Target, a death-on-curing family toxin of a type II toxin-antitoxin system from an Acidobacteriota bacterium: MAEFSYVTVAEAMEMHRLLIDEFGGMHGLRDRGLLEAAIYRPQNGYYDDLIHEAAALMESMAKNHAFLDGNKRISFAVTDTFLRLNGQYLEVEPLTAHQFITNAIGKREFRVRQIREWLSGIAQPVRE

Starting binder, a 69-residue minibinder: MSEEEKEKEKEYEKEEKEFKKEAEEAEKEFKELIKKAPGGEKAKLKRLLNLVLGLLYSMAPIVWYFQND

Computed backbone of the complex, before any changes:
């Protein structure tokens, strides 16, 4: 049984609301079930480690289209938060993150395996 | 890169620094609160700090390119 700390549906909704408030777009869920599917995916027992779970979370949060707007924004934020709850964080230059995500989506390579490889290269332990 | 693109890049870098500064300040304040809190409250404060940091540090990349999904 995994002992990781997980972002909840309620937390993801609140984070999304704040990102839309700050950066614009339409508030709201298109489908709560799609959000739940994304949030619970890392917890289904299929994934090998923390980074693998984070990759699954990121893919589903971005692609399930649970929100009206801001699905990419929340996918990055929830993934970084998930890692921070478990002692890691994403250390990456914003332009580099933009380039990876844009290129991977454009090439239809924004999938768990490719995301896992990318996160493995930028995840760092939180210093206490 | 055009002169217009260079100017936007400088604006984005400035906003990035502002969000990172806010995150660093929040972390400092929360760590003081956590240090002083009763044991039962420490876990809640640590979780809240991680949510705030995840949000604030994500805002820097979002300034650049996620403004319209």
């Amino acid at each position: 049984m995994a002992e990781f700390s997980y972002v909840t549906v309620a937390e993801a909704m609140e984070m999304h609301r704040l990102l839309i408030d700050e950066f614009g777009g339409m508030h709201g869920l298109r489908d709560r079930g799609l959000l739940e599917a994304a949030i619970y995916r890392p917890q289904n027992g299929y994934y090998d480690d923390l980074i693998h779970e984070a990759a699954a979370l990121m893919e589903s949060m971005a692609k399930n289209h649970a929100f009206l707007d801001g699905n990419k924004r929340i996918s990055f934020a929830v993934t970084d938060t998930f890692l921070r709850l478990n002692g890691q964080y994403l250390e990456v230059e914003p332009l580099t993150a933009h380039q990876f995500i844009t290129n991977a989506i454009g090439k239809r390579e924004f999938r768990v395996r490719q995301i896992r490889e990318w996160l493995s290269g930028i995840a760092q332990p939180v210093r206490e | 890169m055009s002169e217009e693109e260079k100017e936007k890049e400088k604006e984005y870098e400035k906003e990035e620094k502002e969000f990172k500064k806010e995150a660093e300040e929040a972390e400092k304040e929360f760590k003081e609160l956590i240090k002083k809190a009763p044991g039962g409250e420490k876990a809640k404060l640590k979780r809240l700090l991680n949510l705030v940091l995840g949000l604030l540090y994500s805002m820097a990349p979002i300034v650049w390119y996620f403004q319209n999904d």

The site is a largely helical face of the target. Its nonpolar residues include Met15, Leu18, Leu19, Phe23, Phe76, Leu85 and Pro94, and its charged ones include Glu11, Glu22, Lys72, Arg73 and Arg84. The binder lays its second helix along this face, with further contacts from its first helix and C-terminal loop. All structures and binding effects described here are computed estimates, and only experiment could confirm them.

Every replacement is in the binder. Each design is made from, and compared with, the working design, meaning the best so far. Replacements are carried forward only where stated.

Design 1, R47K/L53G, is predicted to bind far more weakly than the starting binder. Binder Arg47, on the second helix, hydrogen-bonds to the backbone of target Tyr6, forms a salt bridge with Glu11 and rests against Leu85. Binder Leu53 lies against target Arg84. The variant cannot be placed reliably, so its contacts are unknown. Lysine keeps the charge but lacks arginine's broad hydrogen-bonding group, while glycine removes a side chain and tends to destabilize helices, so either could be responsible.

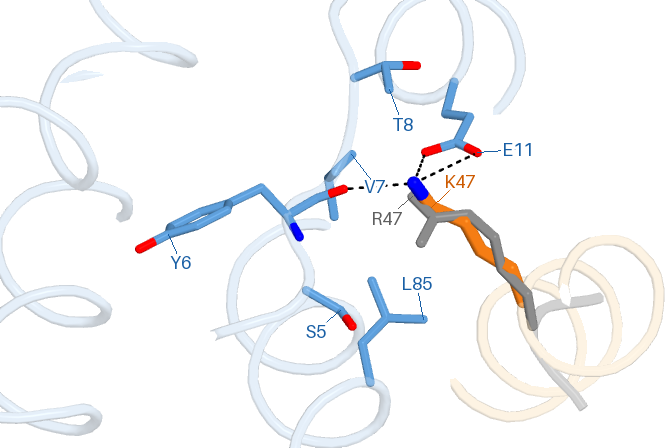
R47K near target Tyr6, Glu11 and Leu85, with the old side chain in gray, the new one in orange and target residues in blue. The close-ups each come from a single predicted structure, whose polar contacts are dashed; the text counts only contacts that most of the models share.

Design 2, R47H/V63A, leaves predicted affinity essentially unchanged. Binder His47 gives up the bond to target Tyr6 but hydrogen-bonds to Glu11 and still meets Leu85. Binder Ala63 touches target Phe23, as valine did. Elsewhere, binder Ile62 gains target Ala77, and binder Glu16 leaves Glu93 and Pro94. A hydrogen bond to the target's Glu11 may therefore be an adequate substitute for the salt bridge.

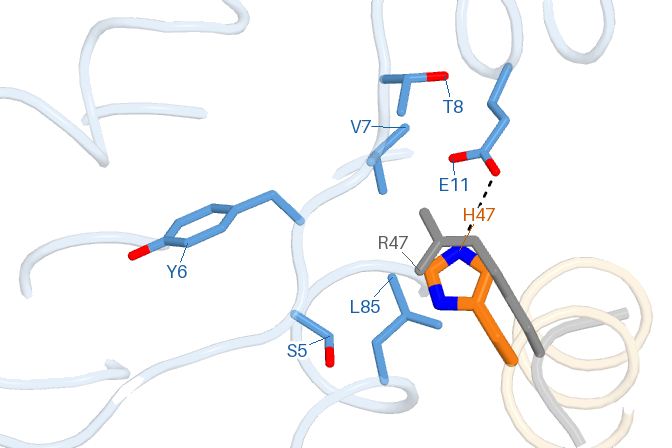
R47H beside target Tyr6, Glu11 and Leu85.

With E15K/N50P, design 3, the modelled interaction gets much stronger. Binder position 15, on the first helix, has no consistent target contact as either glutamate or lysine in this comparison. Binder Pro50 sits against target Arg84 and Leu85, as asparagine did, and binder Trp64 gains target His98. These small differences do not explain so large a gain. Proline's nonpolar ring may suit the leucine better than an amide does, and lysine may ease repulsion among the binder's many glutamates, but the effects cannot be separated. This becomes the working design.

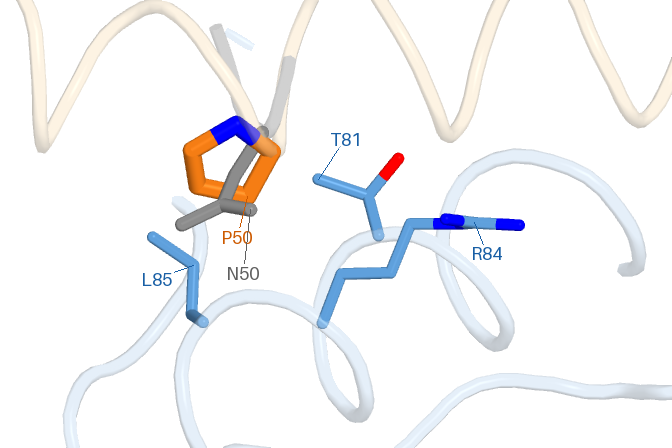
N50P beside target Thr81, Arg84 and Leu85.

Design 4 carries L51I/F66Y, and predicted affinity decreases. Binder Ile51 keeps leucine's contacts with target Glu11 and Thr81 and adds Met15, while the backbone of binder Pro50 gains a hydrogen bond to target Thr81. In the binder's terminal loop, Phe66 lay against target Arg73, whereas Tyr66 finds no lasting partner. That loss, or the poorer fit of a β-branched residue in a helix, may outweigh the additions.

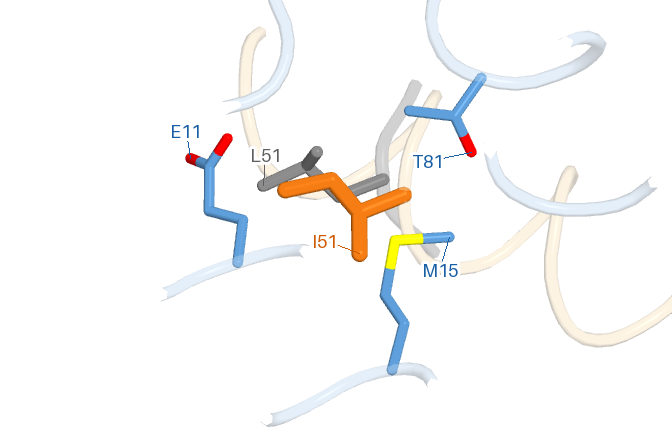
L51I among target Glu11, Met15 and Thr81.

For design 5, L55E/F66W, the modelled interaction gets much weaker. No dependable bound arrangement emerges. In the working design, binder Leu55 nestles against target Met15, Leu18 and Leu19, where a carboxylate would probably lose water without finding a partner. Tryptophan also adds bulk where binder Phe66 meets target Arg73, and may share the blame.

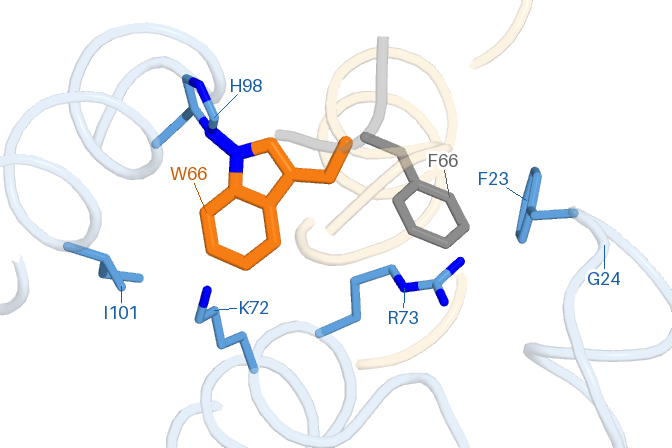
F66W with target Phe23, Lys72, Arg73, His98 and Ile101.

Design 6, P50W/S58V, is far inferior by the computed score. Its position on the target is uncertain. Binder Pro50 fits against target Arg84 and Leu85, and binder Ser58 against Phe76 and Ala77. Both replacements enlarge a compact side chain, so crowding at either position could keep the helix from seating.

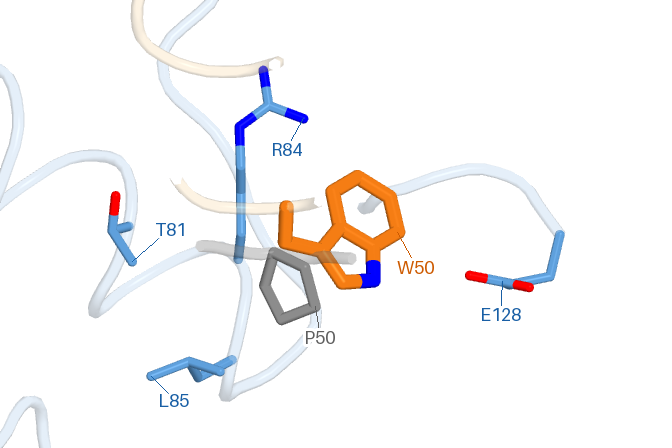
P50W near target Thr81, Arg84, Leu85 and Glu128.

The E16A/A60M pair in design 7 is predicted to bind more weakly. Binder Glu16 contacts target Pro94 but also lies near the like charge of Glu93. Alanine removes that repulsion along with most of the contact. Binder Met60, in turn, reaches target Pro94, which Ala60 only grazed. The exchange looks reasonable chemically, and the contacts offer no clear reason for the decline.

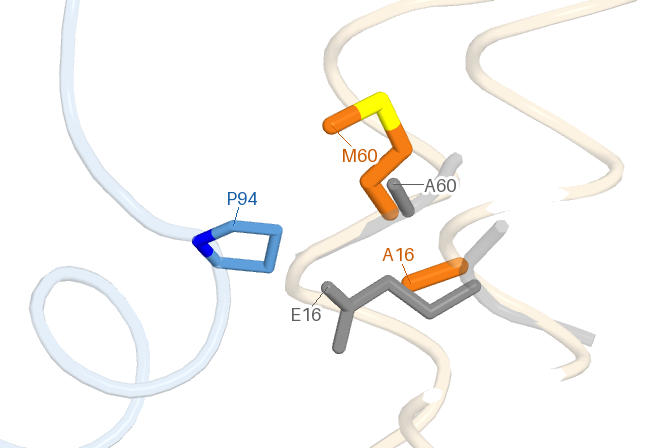
E16A and A60M on either side of the comparison with target Pro94.

Predicted affinity decreases sharply in design 8, Y57M/I62V. The complex is too uncertain for new contacts to be read. Binder Tyr57 had lain against target Arg84, and binder Ile62 against Leu19, Phe23 and Arg73. Methionine gives up a flat ring well suited to an arginine neighbor, and valine shortens the reach into a mostly nonpolar patch. Both changes plausibly loosen the fit.

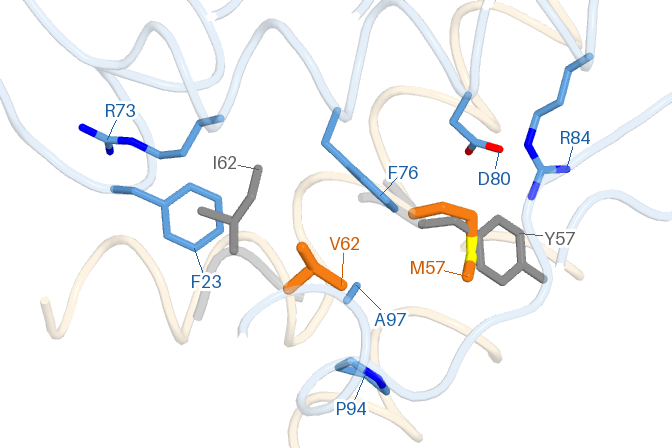
Y57M and I62V with target Phe23, Arg73, Phe76, Arg84 and Pro94.

Design 9, E16I/L53A, is predicted to bind much more weakly. Binder Ile16 keeps the contact with target Pro94 and removes the repulsion from Glu93, and binder Ala53 still touches target Arg84. Since the partners persist, they do little to explain the drop. Alanine may cover too little of the arginine, in keeping with the glycine of design 1. Alternatively, the binder's Glu16 may support its own fold, since both replacements of it accompany a loss.

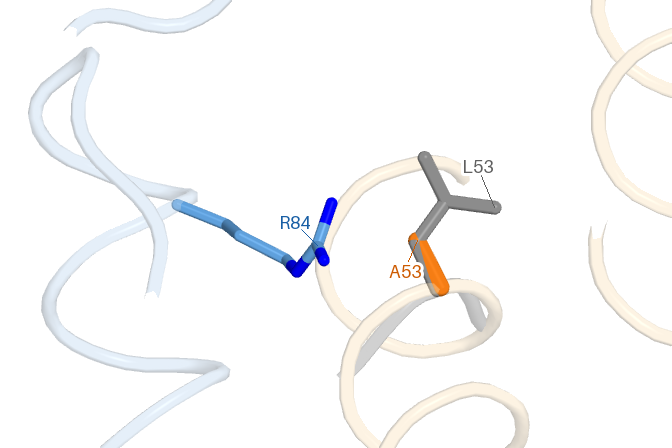
L53A beside target Arg84.

In design 10, M59R/I62V, the modelled interaction gets weaker. Binder Met59 spans target Leu19, Glu22 and Phe23. Arginine forms a salt bridge with Glu22 and keeps Phe23, but lets go of Leu19. Binder Val62 holds none of isoleucine's contacts steadily. Binder Phe19 also parts from target Glu22, and binder Leu55 from target Leu18. The new ion pair apparently does not repay the lost packing.

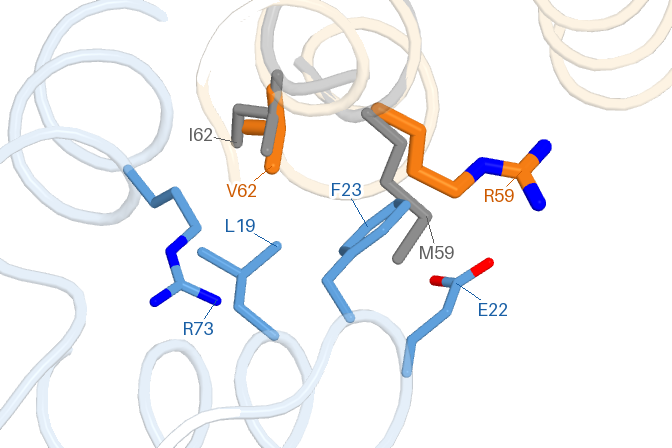
M59R and I62V with target Leu19, Glu22, Phe23 and Arg73.

Design 11 combines L55S/D69K and is far inferior by the computed score. It yields no trustworthy complex. Serine is small and polar, a poor substitute for binder Leu55 against target Met15, Leu18 and Leu19. The binder's terminal Asp69 has no stable contact in the working design, which makes position 55 the likelier cause, although a lysine near target Lys72 and Arg73 could be repelled.

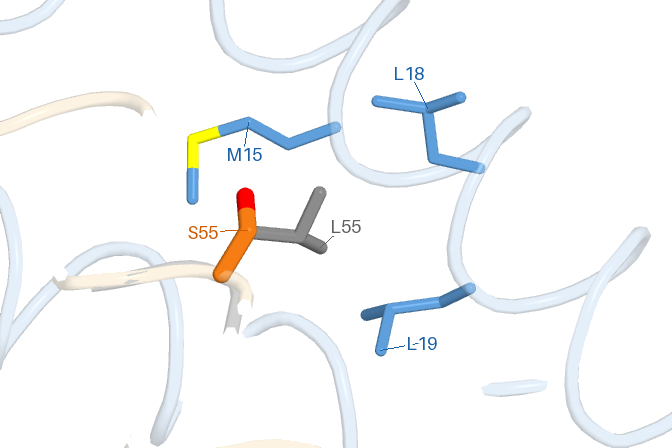
L55S facing target Met15, Leu18 and Leu19.

L51M/L55F, in design 12, brings a large decrease in predicted affinity. Binder Met51 retains target Glu11 and Thr81 and adds Leu85. Binder Phe55 keeps target Leu18 and Leu19 but loses Met15. Both replacements are nonpolar, which suggests that shape matters as well, and that a rigid ring may not fit where leucine's branched tip does.

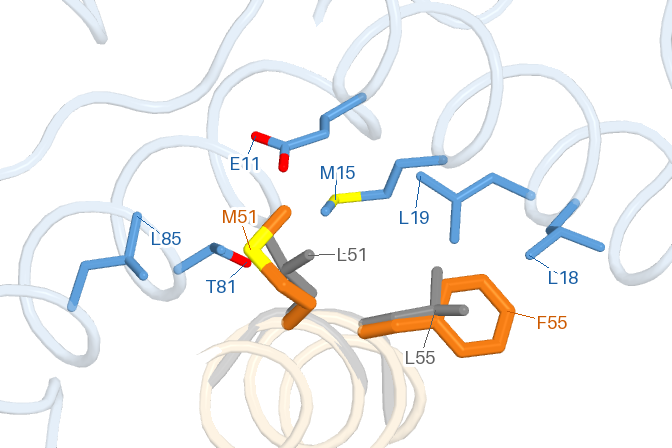
L51M and L55F with target Glu11, Met15, Leu18, Leu19, Thr81 and Leu85.

Design 13, R47A/L55F, is predicted to bind far more weakly. The binder has no well-defined placement. Alanine at binder position 47 cannot reproduce arginine's bonds to target Tyr6 and Glu11, and phenylalanine again displaces leucine from the target's nonpolar patch. The recurrence adds to the suspicion on L55F without isolating it.

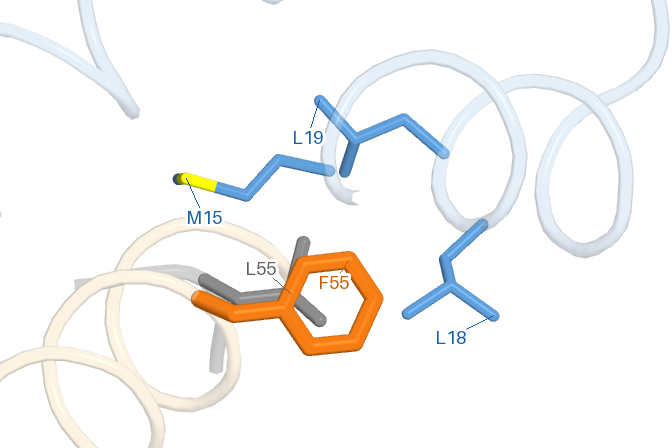
L55F facing target Met15, Leu18 and Leu19.

With L55G/Y65Q, design 14, the modelled interaction becomes much weaker. Here too the bound geometry is unreliable. Glycine leaves nothing to cover target Met15, Leu18 and Leu19, and probably weakens the helix. In the working design, binder Tyr65 hydrogen-bonds to target Lys72 and lies against it, His98 and Ile101. Glutamine can hydrogen-bond but cannot supply that aromatic surface.

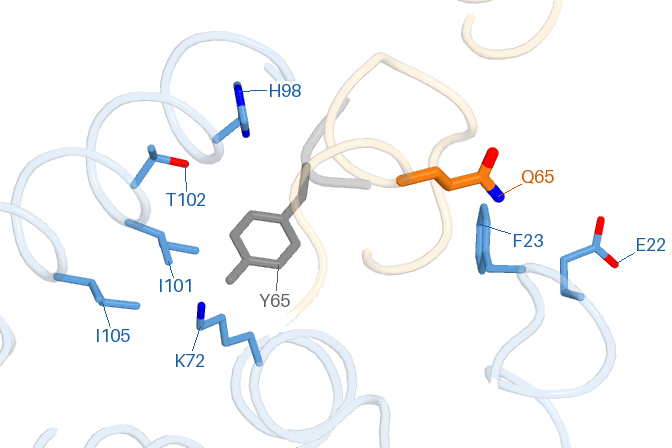
Y65Q, with the variant overlaid on the working design's pose, near target Lys72, His98 and Ile101.

Design 15 introduces Y57L/P61D, and predicted affinity decreases steeply. Binder Leu57 only brushes target Arg84, and binder Asp61 scarcely reaches Phe76 and Pro94, both of which proline packed against. The surroundings rearrange: binder Ile62 trades target Leu19 for Phe76, binder Tyr65 and Phe66 gain target Pro94 and His98 respectively, and binder Glu16 moves away from target Glu93 and Pro94. A charge between two nonpolar rings is probably costly, as may be the loss of tyrosine's face.

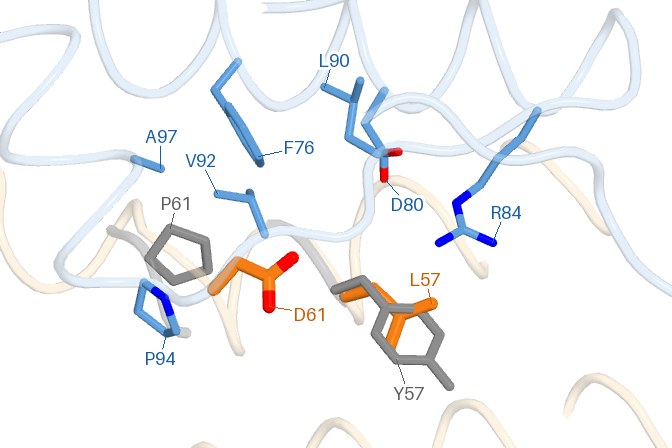
Y57L and P61D with target Phe76, Asp80, Arg84 and Pro94.

Design 16, Y12R/P61V, is predicted to bind more tightly. Binder position 12, on the first helix, makes no persistent target contact before or after. Binder Val61 preserves proline's contacts with target Phe76 and Pro94. Binder Leu51 gains target Leu85, while binder Trp64 loses target His98. Valine stays compact and nonpolar and restores a backbone NH, which may steady the helix, though an indirect contribution from Arg12 cannot be excluded. This becomes the working design.

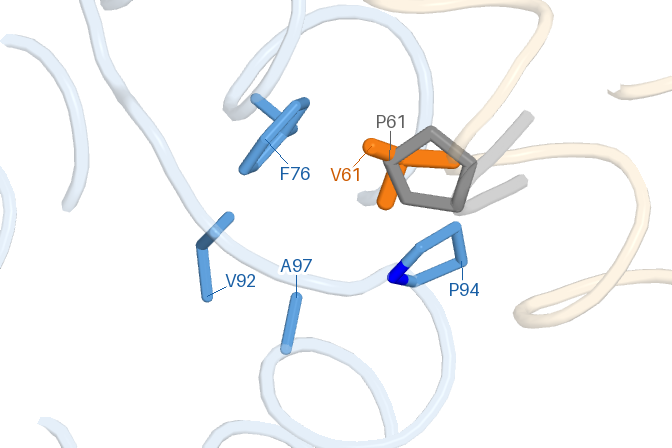
P61V among target Phe76, Val92, Pro94 and Ala97.

For design 17, R47K/V63A, predicted affinity decreases greatly. Binder Lys47 loses the bonds to target Tyr6 and Glu11 and only skims Leu85, whereas binder Ala63 still meets target Phe23. New contacts from binder Ile62 to target Phe76, and from binder Asp69 to the backbone of target Gly70, do not compensate. Because V63A was tolerated alongside histidine in design 2, albeit in an earlier background, lysine is the likelier cause. Positive charge alone seems insufficient at this position.

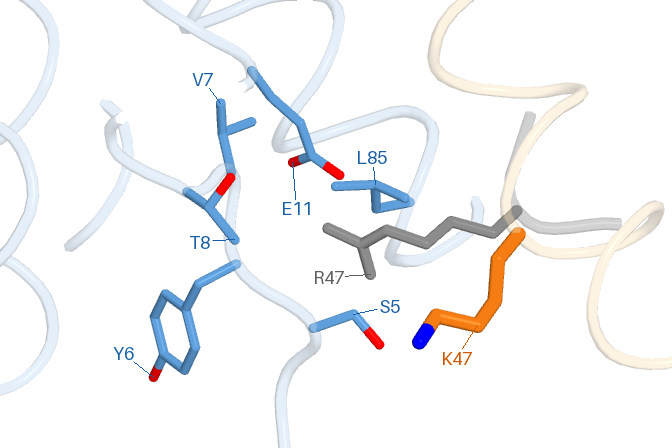
R47K beside target Tyr6, Glu11 and Leu85.

The best overall is design 16, which carries Y12R/E15K/N50P/P61V and is predicted to bind far more tightly than the starting binder: MSEEEKEKEKEREKKEKEFKKEAEEAEKEFKELIKKAPGGEKAKLKRLLPLVLGLLYSMAVIVWYFQND

Its interface is modelled with confidence. In this final complex, binder Lys15 forms a salt bridge with target Glu22, an interaction not seen consistently when the replacement first appeared, and binder Asp69 pairs with target Arg73.

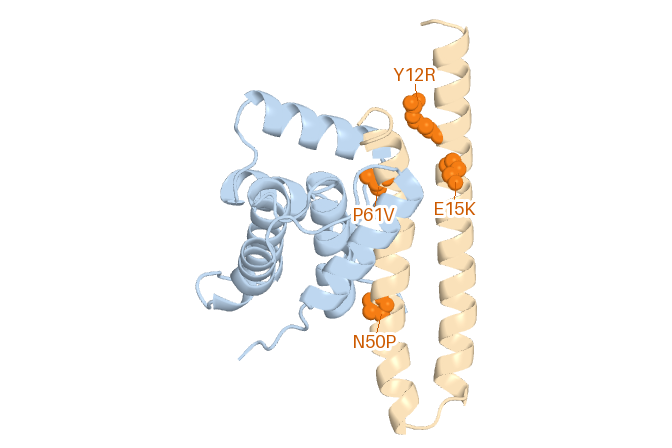
The whole final complex, with the target in pale blue, the binder in pale orange and side chains that differ from the start as orange spheres.

The predictions favor a binder whose second helix presents closely fitting, mostly nonpolar side chains, though paired replacements make each assignment an inference. They favor leucine at binder position 55 against target Met15, Leu18 and Leu19, and Met59 and Ile62 over target Leu19 and Phe23. Compact residues suit binder positions 50, 58 and 61: proline by target Leu85, serine by Ala77, and valine by Phe76 and Pro94. Binder Leu53 and Tyr57 cover target Arg84, binder Leu51 meets target Thr81, and binder Tyr65 and Phe66 provide aromatic surface near target His98, Ile101 and Arg73. Binder position 47 appears to need a hydrogen bond to target Glu11, from arginine or possibly histidine. The modelled results argue against lysine or alanine at 47, polar, tiny or aromatic residues at 55, added bulk at 50 and 58, a carboxylate at 61, and shorter side chains at 53 and 62.